Biochemist: How does an antibody grip a surface that mixes exposed backbone, charged side chains and scattered hydrophobic groups? The target is protein RfbJ from Shigella flexneri: MYHSFNIAVIIPCYNEQKAIAKVINDFKTNIPTASIYVFDNNSTDSTAQVAEDAGATVHSVPLKGKGNVVRRMFSDVDADIYLMVDGDDTYDASSAPEMINHLIKNQLDMVVGCRQENGDQNTYRKGHR

The starting antibody Fv is: VH: QVQLQESGPGLVKPSETLSLTCTVSGFSIRNRFWHWVRQAPGKGLEWLGVIYNSVLTEYNTPFTSRLTISVDTSKNQFSLKLSSVTAADTAVYYCARTRAGALDHWGQGTLVTVSS VL: EIVLTQSPDFQSVTPKEKVTITCRASQSVDFLLHWYQQKPDQSPKLLIKHTDDLESGIPSRFSGSGSGTDFTLTINSLEAEDAATYYCQQSYSLPSTFGQGTKLEIK

Folding the sequences together gives this model.
């Protein structure tokens, strides 16, 4: 089902050089047809280079709230589904395919914020909140 | 504006390989699903296959042994090769872009005739 | 493979009349059913995506409905320019498949 949809994985990052490659590779493994974008908040370590070497497209963005990342991803990335995940390796990427299929089946144009802490997940329609 | 344009030889001899290229302009070929569809004269649409980057390629069942779809990101193009053609492969060939499963942009189509 | 069967294969219709075309899937395709219009010597054009979502620039006389296995394309007040062949397509599973087509002609 989700393999007919253009999926963007959006990873906002600040100084995550140790975790970011694993996050990128985990999503490549679990959603092979996803395009992975790292939104680097002017990291002072090797985060941007490590992300690029792992095969992500890196965008530079100032540190701002979650809403500013959402605005930038809609302007900079064209996709059917946007999956926003933290770059600190706290989300289990193996859960993503089932979540995406569920969102598609319920006819939601998706921005999805994924957090494993407390089991919270937020969904957004593209162009709607 | 997204535009798709098929190109290639309009005449192919039986048993040879049909080779077509779709040139995409106004949009990057990366991170999108690209399709080939054909239509024999007077007949309906037949889905041939799809490609996504170098990660996924899928062919319609009758074509799995004869069809190759490939992408060239440096030229913003994707291609079709159909080997061992017969008269049954005479058709208009379309390339198309997917948006959420639907084919929202189509090339103008190119007629390929298989004839001695 | 999911087979899509359209009905009717051909219909001769009077302008301003309501036209209904059906598409039946051999198994559920959920809402991932799309409709295309093809005029003679032209490429197919997307009319409706995801069962009932009218594509930008398509006249509001076109509408879609259905779910699962049974789908309908409706033209509420037929215009002369609507003479064409119509195809349904499912993107629920690979291989993607098309219906056999429905040709509409104006009386």
């Amino acid at each position: 089902m989700y393999h007919s949809f253009n999926i963007a994985v959006i990873i906002p990052c600040y100084n995550e050089q140790k975790a970011i490659a694993k996050v990128i590779n985990d999503f490549k493994t679990n959603i092979p047809t996803a395009s992975i974008y790292v939104f680097d908040n002017n990291s002072t370590d090797s985060t941007a280079q490590v992300a690029e070497d792992a095969g992500a497209t890196v965008h530079s963005v100032p540190l701002k709230g979650k809403g500013n990342v959402v605005r930038r991803m809609f302007s900079d990335v064209d996709a059917d589904i946007y999956l926003m995940v933290d770059g600190d390796d706290t989300y289990d990427a193996s859960s993503a395919p089932e979540m995406i299929n569920h969102l598609i089946k319920n006819q939601l144009d998706m921005v999805v914020g994924c957090r494993q802490e407390n089991g919270d997940q937020n969904t957004y329609r593209k162009g709607h909140r | 504006q997204v535009q798709l344009q098929e190109s290639g030889p309009g005449l192919v001899k039986p048993s040879e390989t049909l080779s077509l290229t779709c040139t995409v302009s106004g949009f990057s070929i990366r991170n999108r699903f690209w399709h080939w569809v054909r239509q024999a004269p007077g007949k309906g649409l037949e889905w041939l296959g799809v490609i996504y980057n170098s990660v996924l390629t899928e062919y319609n069942t009758p074509f799995t042994s004869r069809l190759t779809i490939s992408v060239d990101t440096s030229k913003n193009q994707f291609s079709l090769k159909l080997s061992s053609v017969t008269a049954a492969d005479t058709a208009v060939y379309y390339c198309a872009r997917t948006r959420a499963g639907a084919l929202d942009h189509w090339g103008q189509g190119t007629l390929v005739t298989v004839s001695s | 493979e999911i087979v899509l069967t359209q009905s009717p294969d051909f219909q001769s219709v009077t302008p301003k009349e309501k036209v209904t075309i059906t598409c039946r899937a051999s198994q559920s395709v959920d809402f991932l059913l799309h409709w295309y219009q093809q005029k003679p010597d032209q490429s197919p054009k997307l009319l409706i995506k995801h069962t009932d979502d009218l594509e930008s620039g398509i006249p509001s006389r076109f509408s879609g409905s259905g779910s699962g296995t049974d789908f309908t394309l409706t033209i509420n007040s037929l215009e002369a320019e609507d003479a064409a062949t119509y195809y349904c397509q499912q993107s629920y599973s690979l291989p993607s498949t098309f219906g056999q087509g429905t040709k509409l002609e104006i009386k």

Structural biologist: All structures and binding changes here are computed, with nothing measured at the bench. H: and L: mark the binder's heavy and light chains, each numbered sequentially; target residues have no prefix. Each step mutates the baseline, the best design so far, and only improvements carry forward.

Biochemist: Do leucine in place of H:Tyr52, asparagine in place of H:Ala100 and glutamine in place of L:Phe31 weaken or strengthen association?

Structural biologist: They greatly weaken predicted association. The original residues touch Thr33, Phe5 and Ile104, respectively. Losing that packing may matter, but the variant cannot be placed reliably.

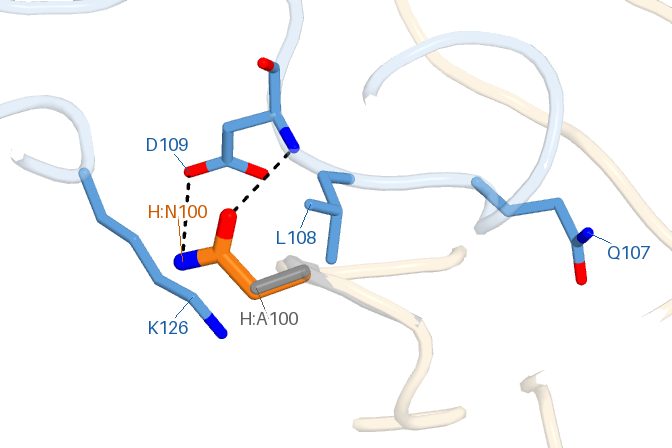
Asparagine (orange) in place of H:Ala100 (gray, old binder overlaid on the new pose), with target Leu108 and Asp109 (blue). Only one of the repeated predictions is pictured each time, with dashes for its possible hydrogen bonds; the text counts only contacts that most of the models share.

Biochemist: Is binding better with glutamate in place of H:Val55 and serine in place of L:Asp30?

Structural biologist: Better in the prediction, yes, and both carry forward. Neither new side chain makes a firm contact, so the cause is unclear. Valine's packing against Pro32 goes, while H:Ser54 gains a hydrogen bond to that proline's backbone.

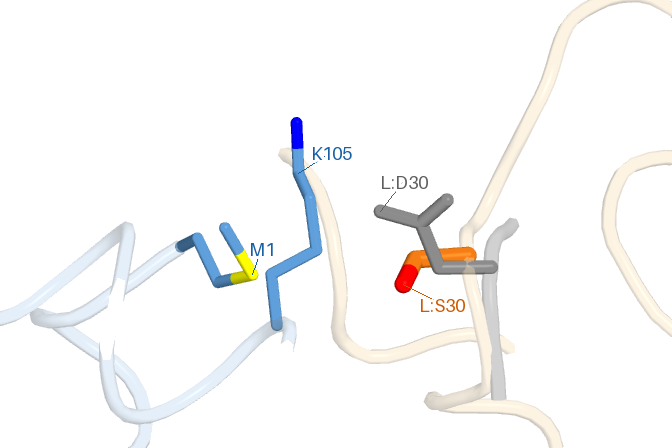
Serine in place of L:Asp30, with Met1 and Lys105.

Biochemist: Does a variant with asparagine in place of H:Phe27, serine in place of H:Tyr52, tryptophan in place of H:Ala100 and threonine in place of L:Leu94 outperform the baseline?

Structural biologist: No, it is predicted to underperform badly, with no dependable pose. Packing against Thr33 and His3 may suffer, and tryptophan may crowd Phe5 and Asp80.

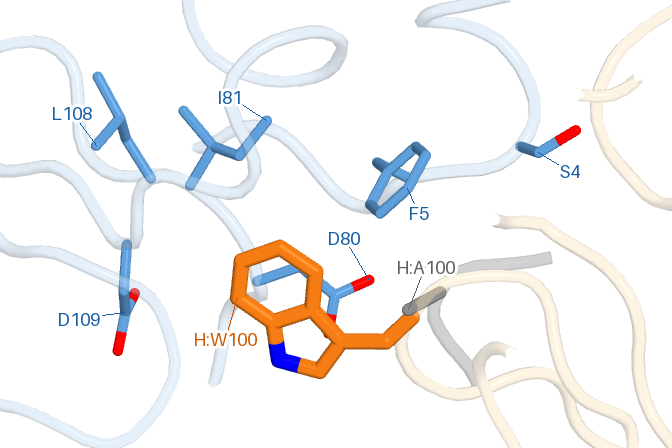
Tryptophan in place of H:Ala100, with Phe5 and Asp80.

Biochemist: Do histidine in place of H:Tyr52 and leucine in place of L:Ser91 weaken or strengthen association?

Structural biologist: They probably weaken it, as modelled. Histidine still reaches Thr33, but L:91 trades its backbone hydrogen bond to Ser4 for packing, perhaps a poor exchange.

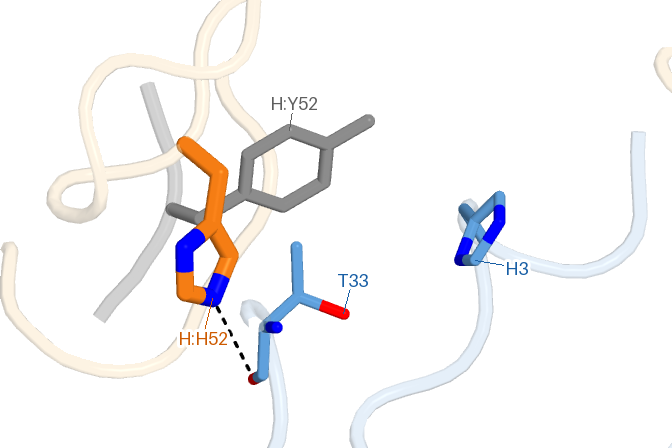
Histidine in place of H:Tyr52, with His3 and Thr33.

Biochemist: Is binding better with leucine in place of both H:Ala100 and L:Ser91, and valine in place of L:Leu32?

Structural biologist: No, predicted binding is worse. Both H:100 and L:32 lose Phe5, and H:Gly101 loses its backbone bond to Ser4, suggesting a looser grip on the target's N-terminal stretch.

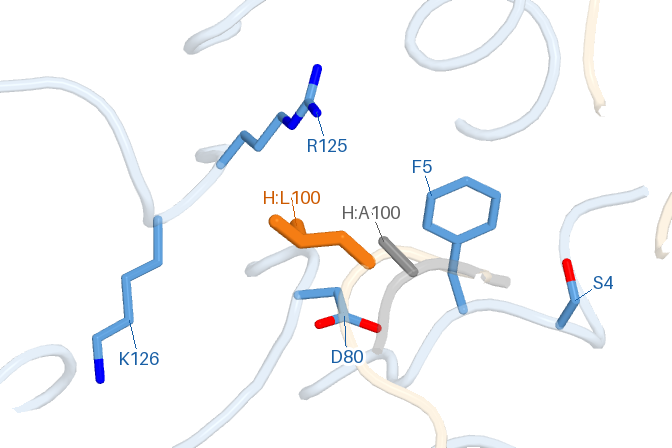
Leucine in place of H:Ala100, with Phe5 and Asp80.

Biochemist: Does glutamate in place of H:Asn31, with tryptophan in place of L:Ser96, outperform the baseline?

Structural biologist: No, computed performance is on par. Glutamate keeps the backbone bond to Asn6 but approaches negatively charged Asp78. Tryptophan gains Ser4 while L:Leu94 loses His3, possibly an even trade.

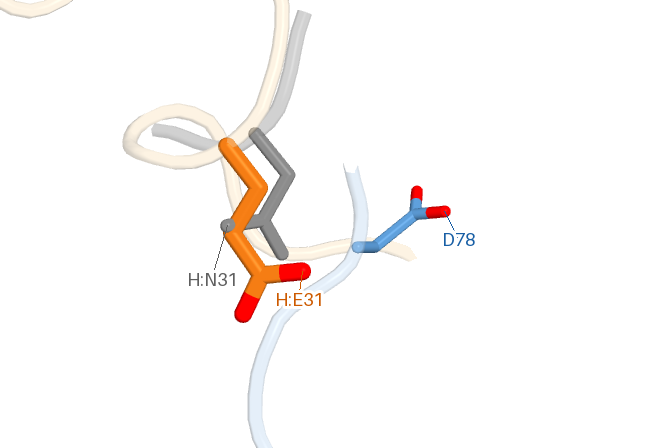
Glutamate in place of H:Asn31, with Asp78.

Biochemist: Do arginine in place of H:Asn31 and histidine in place of H:Tyr52 weaken or strengthen association?

Structural biologist: They weaken it in the model. Both positions keep their partners, Asn6 and Thr33, so the contacts explain little, though H:Arg32 now approaches Lys126, another positive charge.

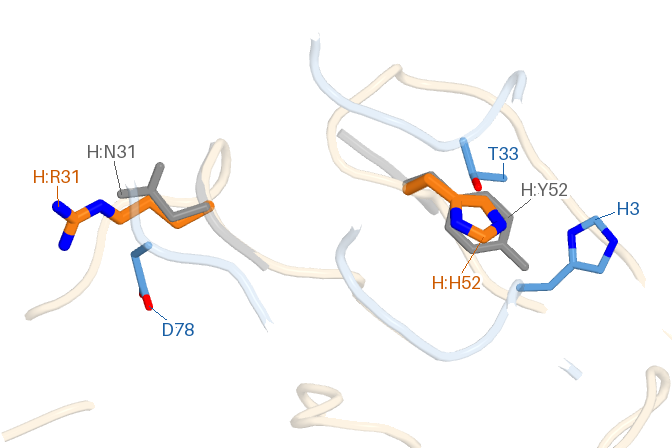
Arginine in place of H:Asn31 and histidine in place of H:Tyr52, with Thr33 and Asp78.

Biochemist: Is binding better with histidine in place of H:Phe33 and asparagine in place of H:Ala100?

Structural biologist: No, predicted binding is probably worse. Asparagine preserves alanine's contacts, but the smaller, more polar histidine loses Phe5, a possible cost.

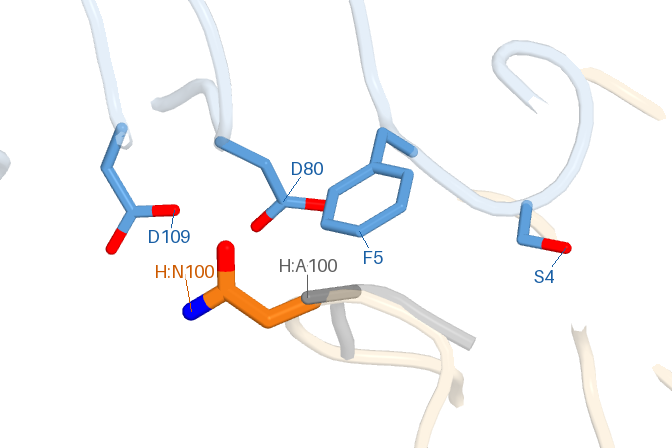
Asparagine in place of H:Ala100, with Phe5 and Asp80.

Biochemist: Take serine in place of H:Gly101, threonine in place of L:Phe31, valine in place of L:Leu32 and histidine in place of L:Ser93. Does that outperform the baseline?

Structural biologist: No, it falls far short in the prediction, and its placement is uncertain. Shrinking the light-chain residues that cover Ile104, Met1 and Phe5 may sacrifice hydrophobic burial.

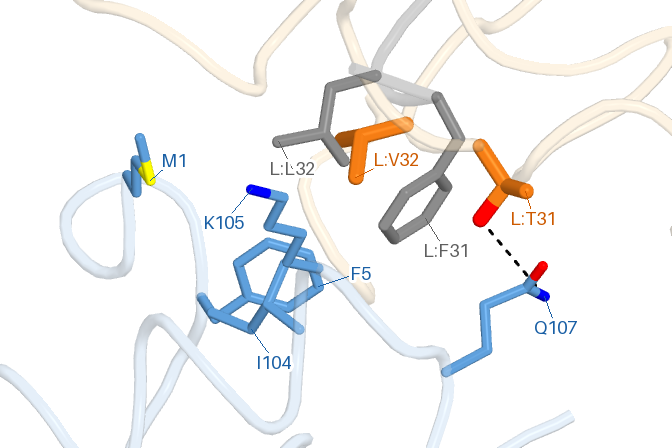
Threonine in place of L:Phe31 and valine in place of L:Leu32, with Met1, Phe5 and Ile104.

Biochemist: Is association weaker or stronger with asparagine in place of both H:Arg99 and H:Ala100, isoleucine in place of L:His50 and lysine in place of L:Tyr92?

Structural biologist: Weaker, as computed. H:Asn100 adds a hydrogen bond to Asp80 and isoleucine meets Phe5, but losing H:Arg32's salt bridge to Asp80 and H:Asn31's bond to Asn6 may outweigh that.

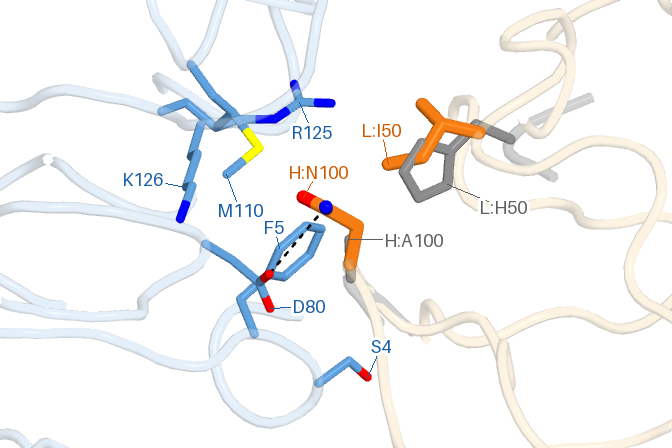
Asparagine in place of H:Ala100 and isoleucine in place of L:His50, with Phe5 and Asp80.

Biochemist: Is binding better with valine in place of H:Ile29, glutamate in place of H:Asn31 and alanine in place of H:Gly101?

Structural biologist: No, probably worse by prediction. The added alanine nestles against Ser4 and Phe5, but H:Ala100 loses Phe5 and H:Arg32 nears Lys126. No single cause stands out.

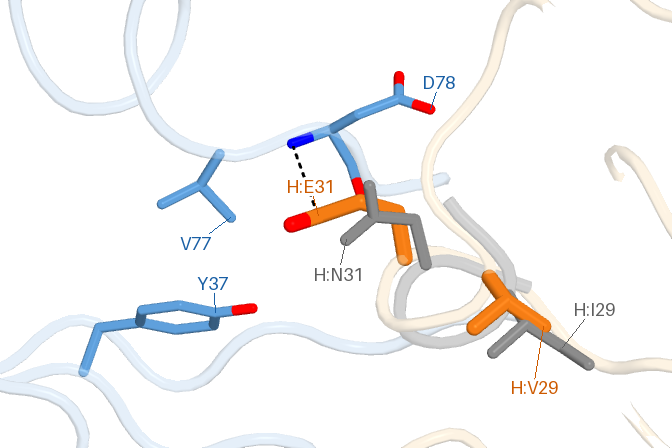
Glutamate in place of H:Asn31 and valine in place of H:Ile29, with Tyr37 and Asp78.

Biochemist: Does lysine in place of H:Leu56, with aspartate in place of H:Glu58, outperform the baseline?

Structural biologist: No, it is expected to underperform. Leucine's packing and H:Ser54's hydrogen bond to Pro32 both vanish, while H:58 has no lasting contact either way. That proline may prefer a nonpolar neighbour.

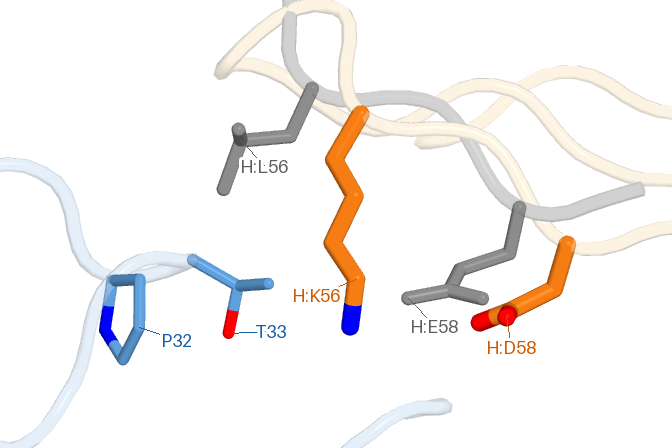
Lysine in place of H:Leu56 and aspartate in place of H:Glu58, with Pro32 and Thr33.

Biochemist: Do asparagine in place of H:Ala100, alanine in place of H:Gly101 and aspartate in place of L:Ser30 weaken or strengthen association?

Structural biologist: They slightly strengthen predicted association, and all three join the baseline. The restored aspartate forms a salt bridge with Lys105, asparagine keeps Asp80, and alanine trades a backbone bond for packing against Ser4 and Phe5.

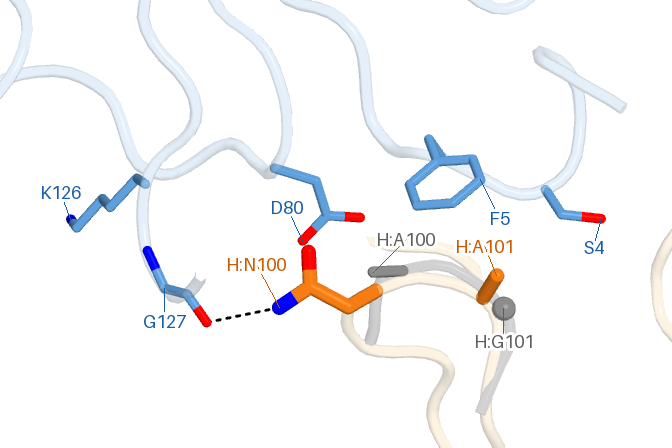
Asparagine in place of H:Ala100 and alanine in place of H:Gly101, with Ser4, Phe5 and Asp80.

Biochemist: Is binding better with histidine in place of H:Phe33, aspartate in place of H:Ser54, asparagine in place of H:Thr98 and glycine in place of H:Ala101?

Structural biologist: No, about unchanged in the model. New hydrogen bonds from asparagine and glycine to Ser4's backbone may offset lost contacts with Phe5 and Pro32.

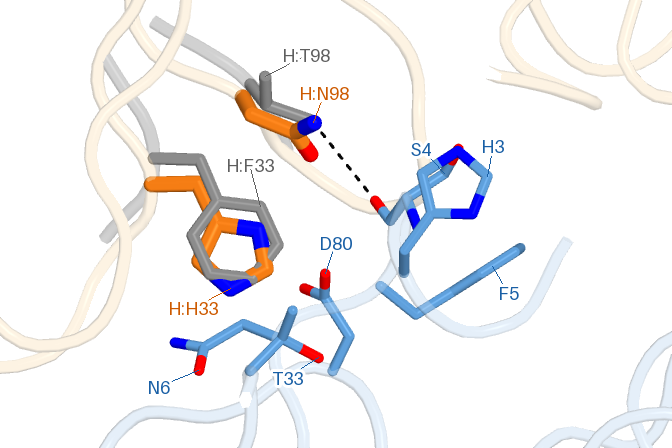
Histidine in place of H:Phe33 and asparagine in place of H:Thr98, with Ser4, Phe5 and Asn6.

Biochemist: Does glutamate in place of both H:Asn31 and L:Asp53, with histidine in place of H:Phe33, outperform the baseline?

Structural biologist: No, they are predicted to be level. H:31 loses hydrogen bonds to Ser35 and Tyr37, and histidine only grazes the target; the contacts don't explain this tolerance.

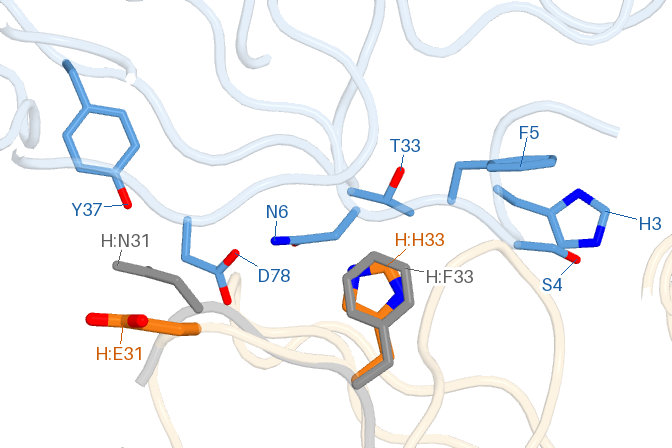
Histidine in place of H:Phe33 and glutamate in place of H:Asn31, with Asn6, Tyr37 and Asp78.

Biochemist: Do alanine in place of H:Asn100 and glycine in place of H:Ala101 weaken or strengthen association?

Structural biologist: Neither, as computed. Phe5 packing shifts back to H:100, and glycine regains its Ser4 bond. This variant differs from the start only by H:Glu55, suggesting that mutation drives the second step's gain.

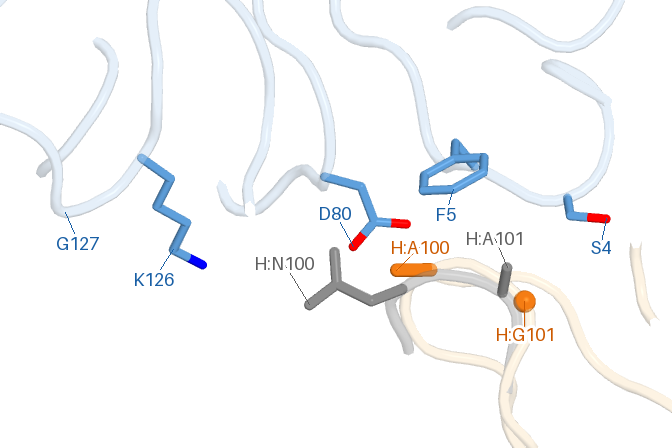
Alanine in place of H:Asn100 and glycine in place of H:Ala101, with Ser4, Phe5 and Asp80.

Biochemist: Take arginine in place of H:Phe27, leucine in place of H:Asn100, tryptophan in place of L:Asp30 and asparagine in place of L:Ser93. Does that outperform the baseline?

Structural biologist: No, modelled performance is comparable. Arginine gains a salt bridge with Asp78, while tryptophan replaces the one to Lys105 with packing, so the effects may cancel.

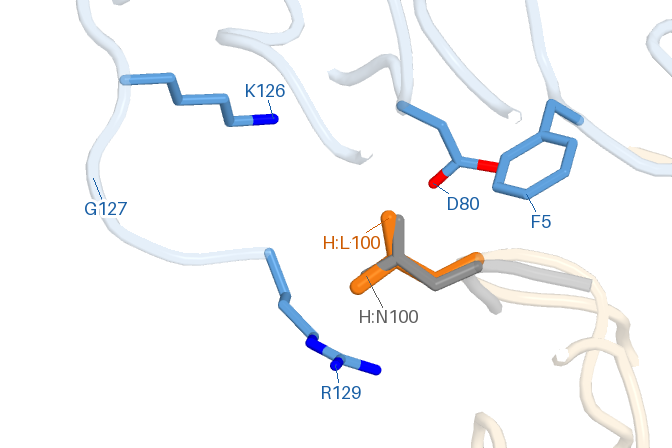
Leucine in place of H:Asn100, with Asp80 and Arg129.

Biochemist: Is association weaker or stronger with glutamate in place of H:Asn31, histidine in place of H:Phe33, asparagine in place of H:Thr98 and phenylalanine in place of L:Tyr92?

Structural biologist: Stronger by prediction, and all four carry forward. Asparagine's amide bonds to Ser4's backbone, phenylalanine keeps Met1, histidine keeps only Asn6, and glutamate lies against Asp78 despite their like charges. The heavy-chain mutations each appear in earlier neutral steps, and none of the four is isolated here.

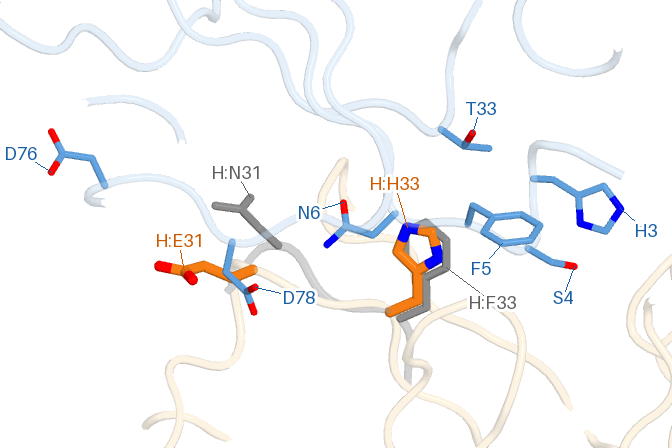
Histidine in place of H:Phe33 and glutamate in place of H:Asn31, with Asn6 and Asp78.

Biochemist: Is binding better with glutamine in place of H:Glu31, phenylalanine in place of L:Leu32 and leucine in place of L:Phe92?

Structural biologist: No, predicted binding is far worse, although glutamine removes the like-charge pairing. Met1 loses L:32's packing and L:92's backbone bond, and L:Phe31 loses Ile104, suggesting a disturbed light-chain fit.

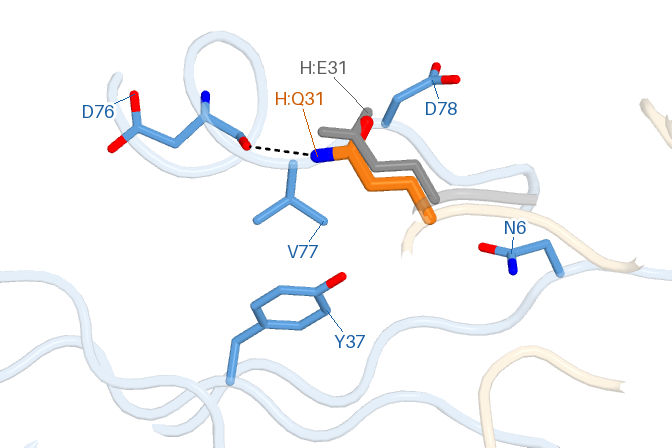
Glutamine in place of H:Glu31, with Asn6, Asp76 and Asp78.

Biochemist: Which design is best overall?

Structural biologist: The one from step eighteen, predicted to bind far better than the start, with moderate confidence in its interface: VH: QVQLQESGPGLVKPSETLSLTCTVSGFSIRERHWHWVRQAPGKGLEWLGVIYNSELTEYNTPFTSRLTISVDTSKNQFSLKLSSVTAADTAVYYCARNRNAALDHWGQGTLVTVSS VL: EIVLTQSPDFQSVTPKEKVTITCRASQSVDFLLHWYQQKPDQSPKLLIKHTDDLESGIPSRFSGSGSGTDFTLTINSLEAEDAATYYCQQSFSLPSTFGQGTKLEIK

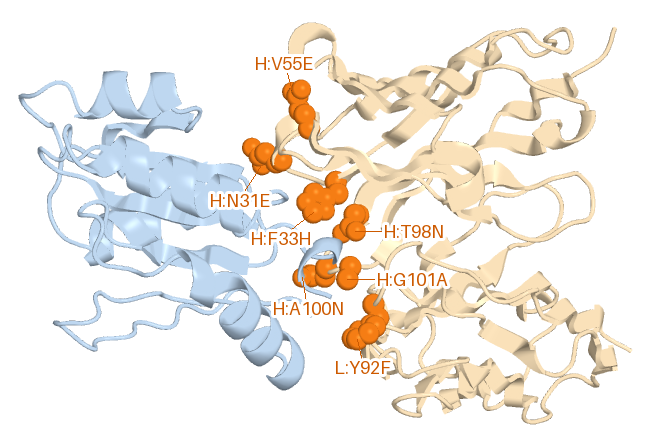
The final complex, with the target pale blue, the binder pale orange and side chains differing from the start as orange spheres.

Biochemist: What does this target want from a binder?

Structural biologist: The predictions favor hydrophobic cover for Met1, Phe5 and Ile104, from phenylalanine at L:31, leucine at L:32 and an aromatic ring at L:92. They also favor H:Tyr52 against Thr33 and H:Leu56 against Pro32, with glutamate at H:55. Polar partners complete the interface: H:Arg32 pairs with Asp78 and Asp80, H:Asn98 and the L:91 backbone bond to Ser4, and the H:100 backbone bonds to Asp80. Alanine or asparagine suits H:100, and glycine or alanine H:101.

They argue against replacing H:Tyr52, shrinking L:Phe31, resizing L:Leu32, or putting lysine at H:56 or tryptophan at H:100, though each warning rests on mutations made in combination.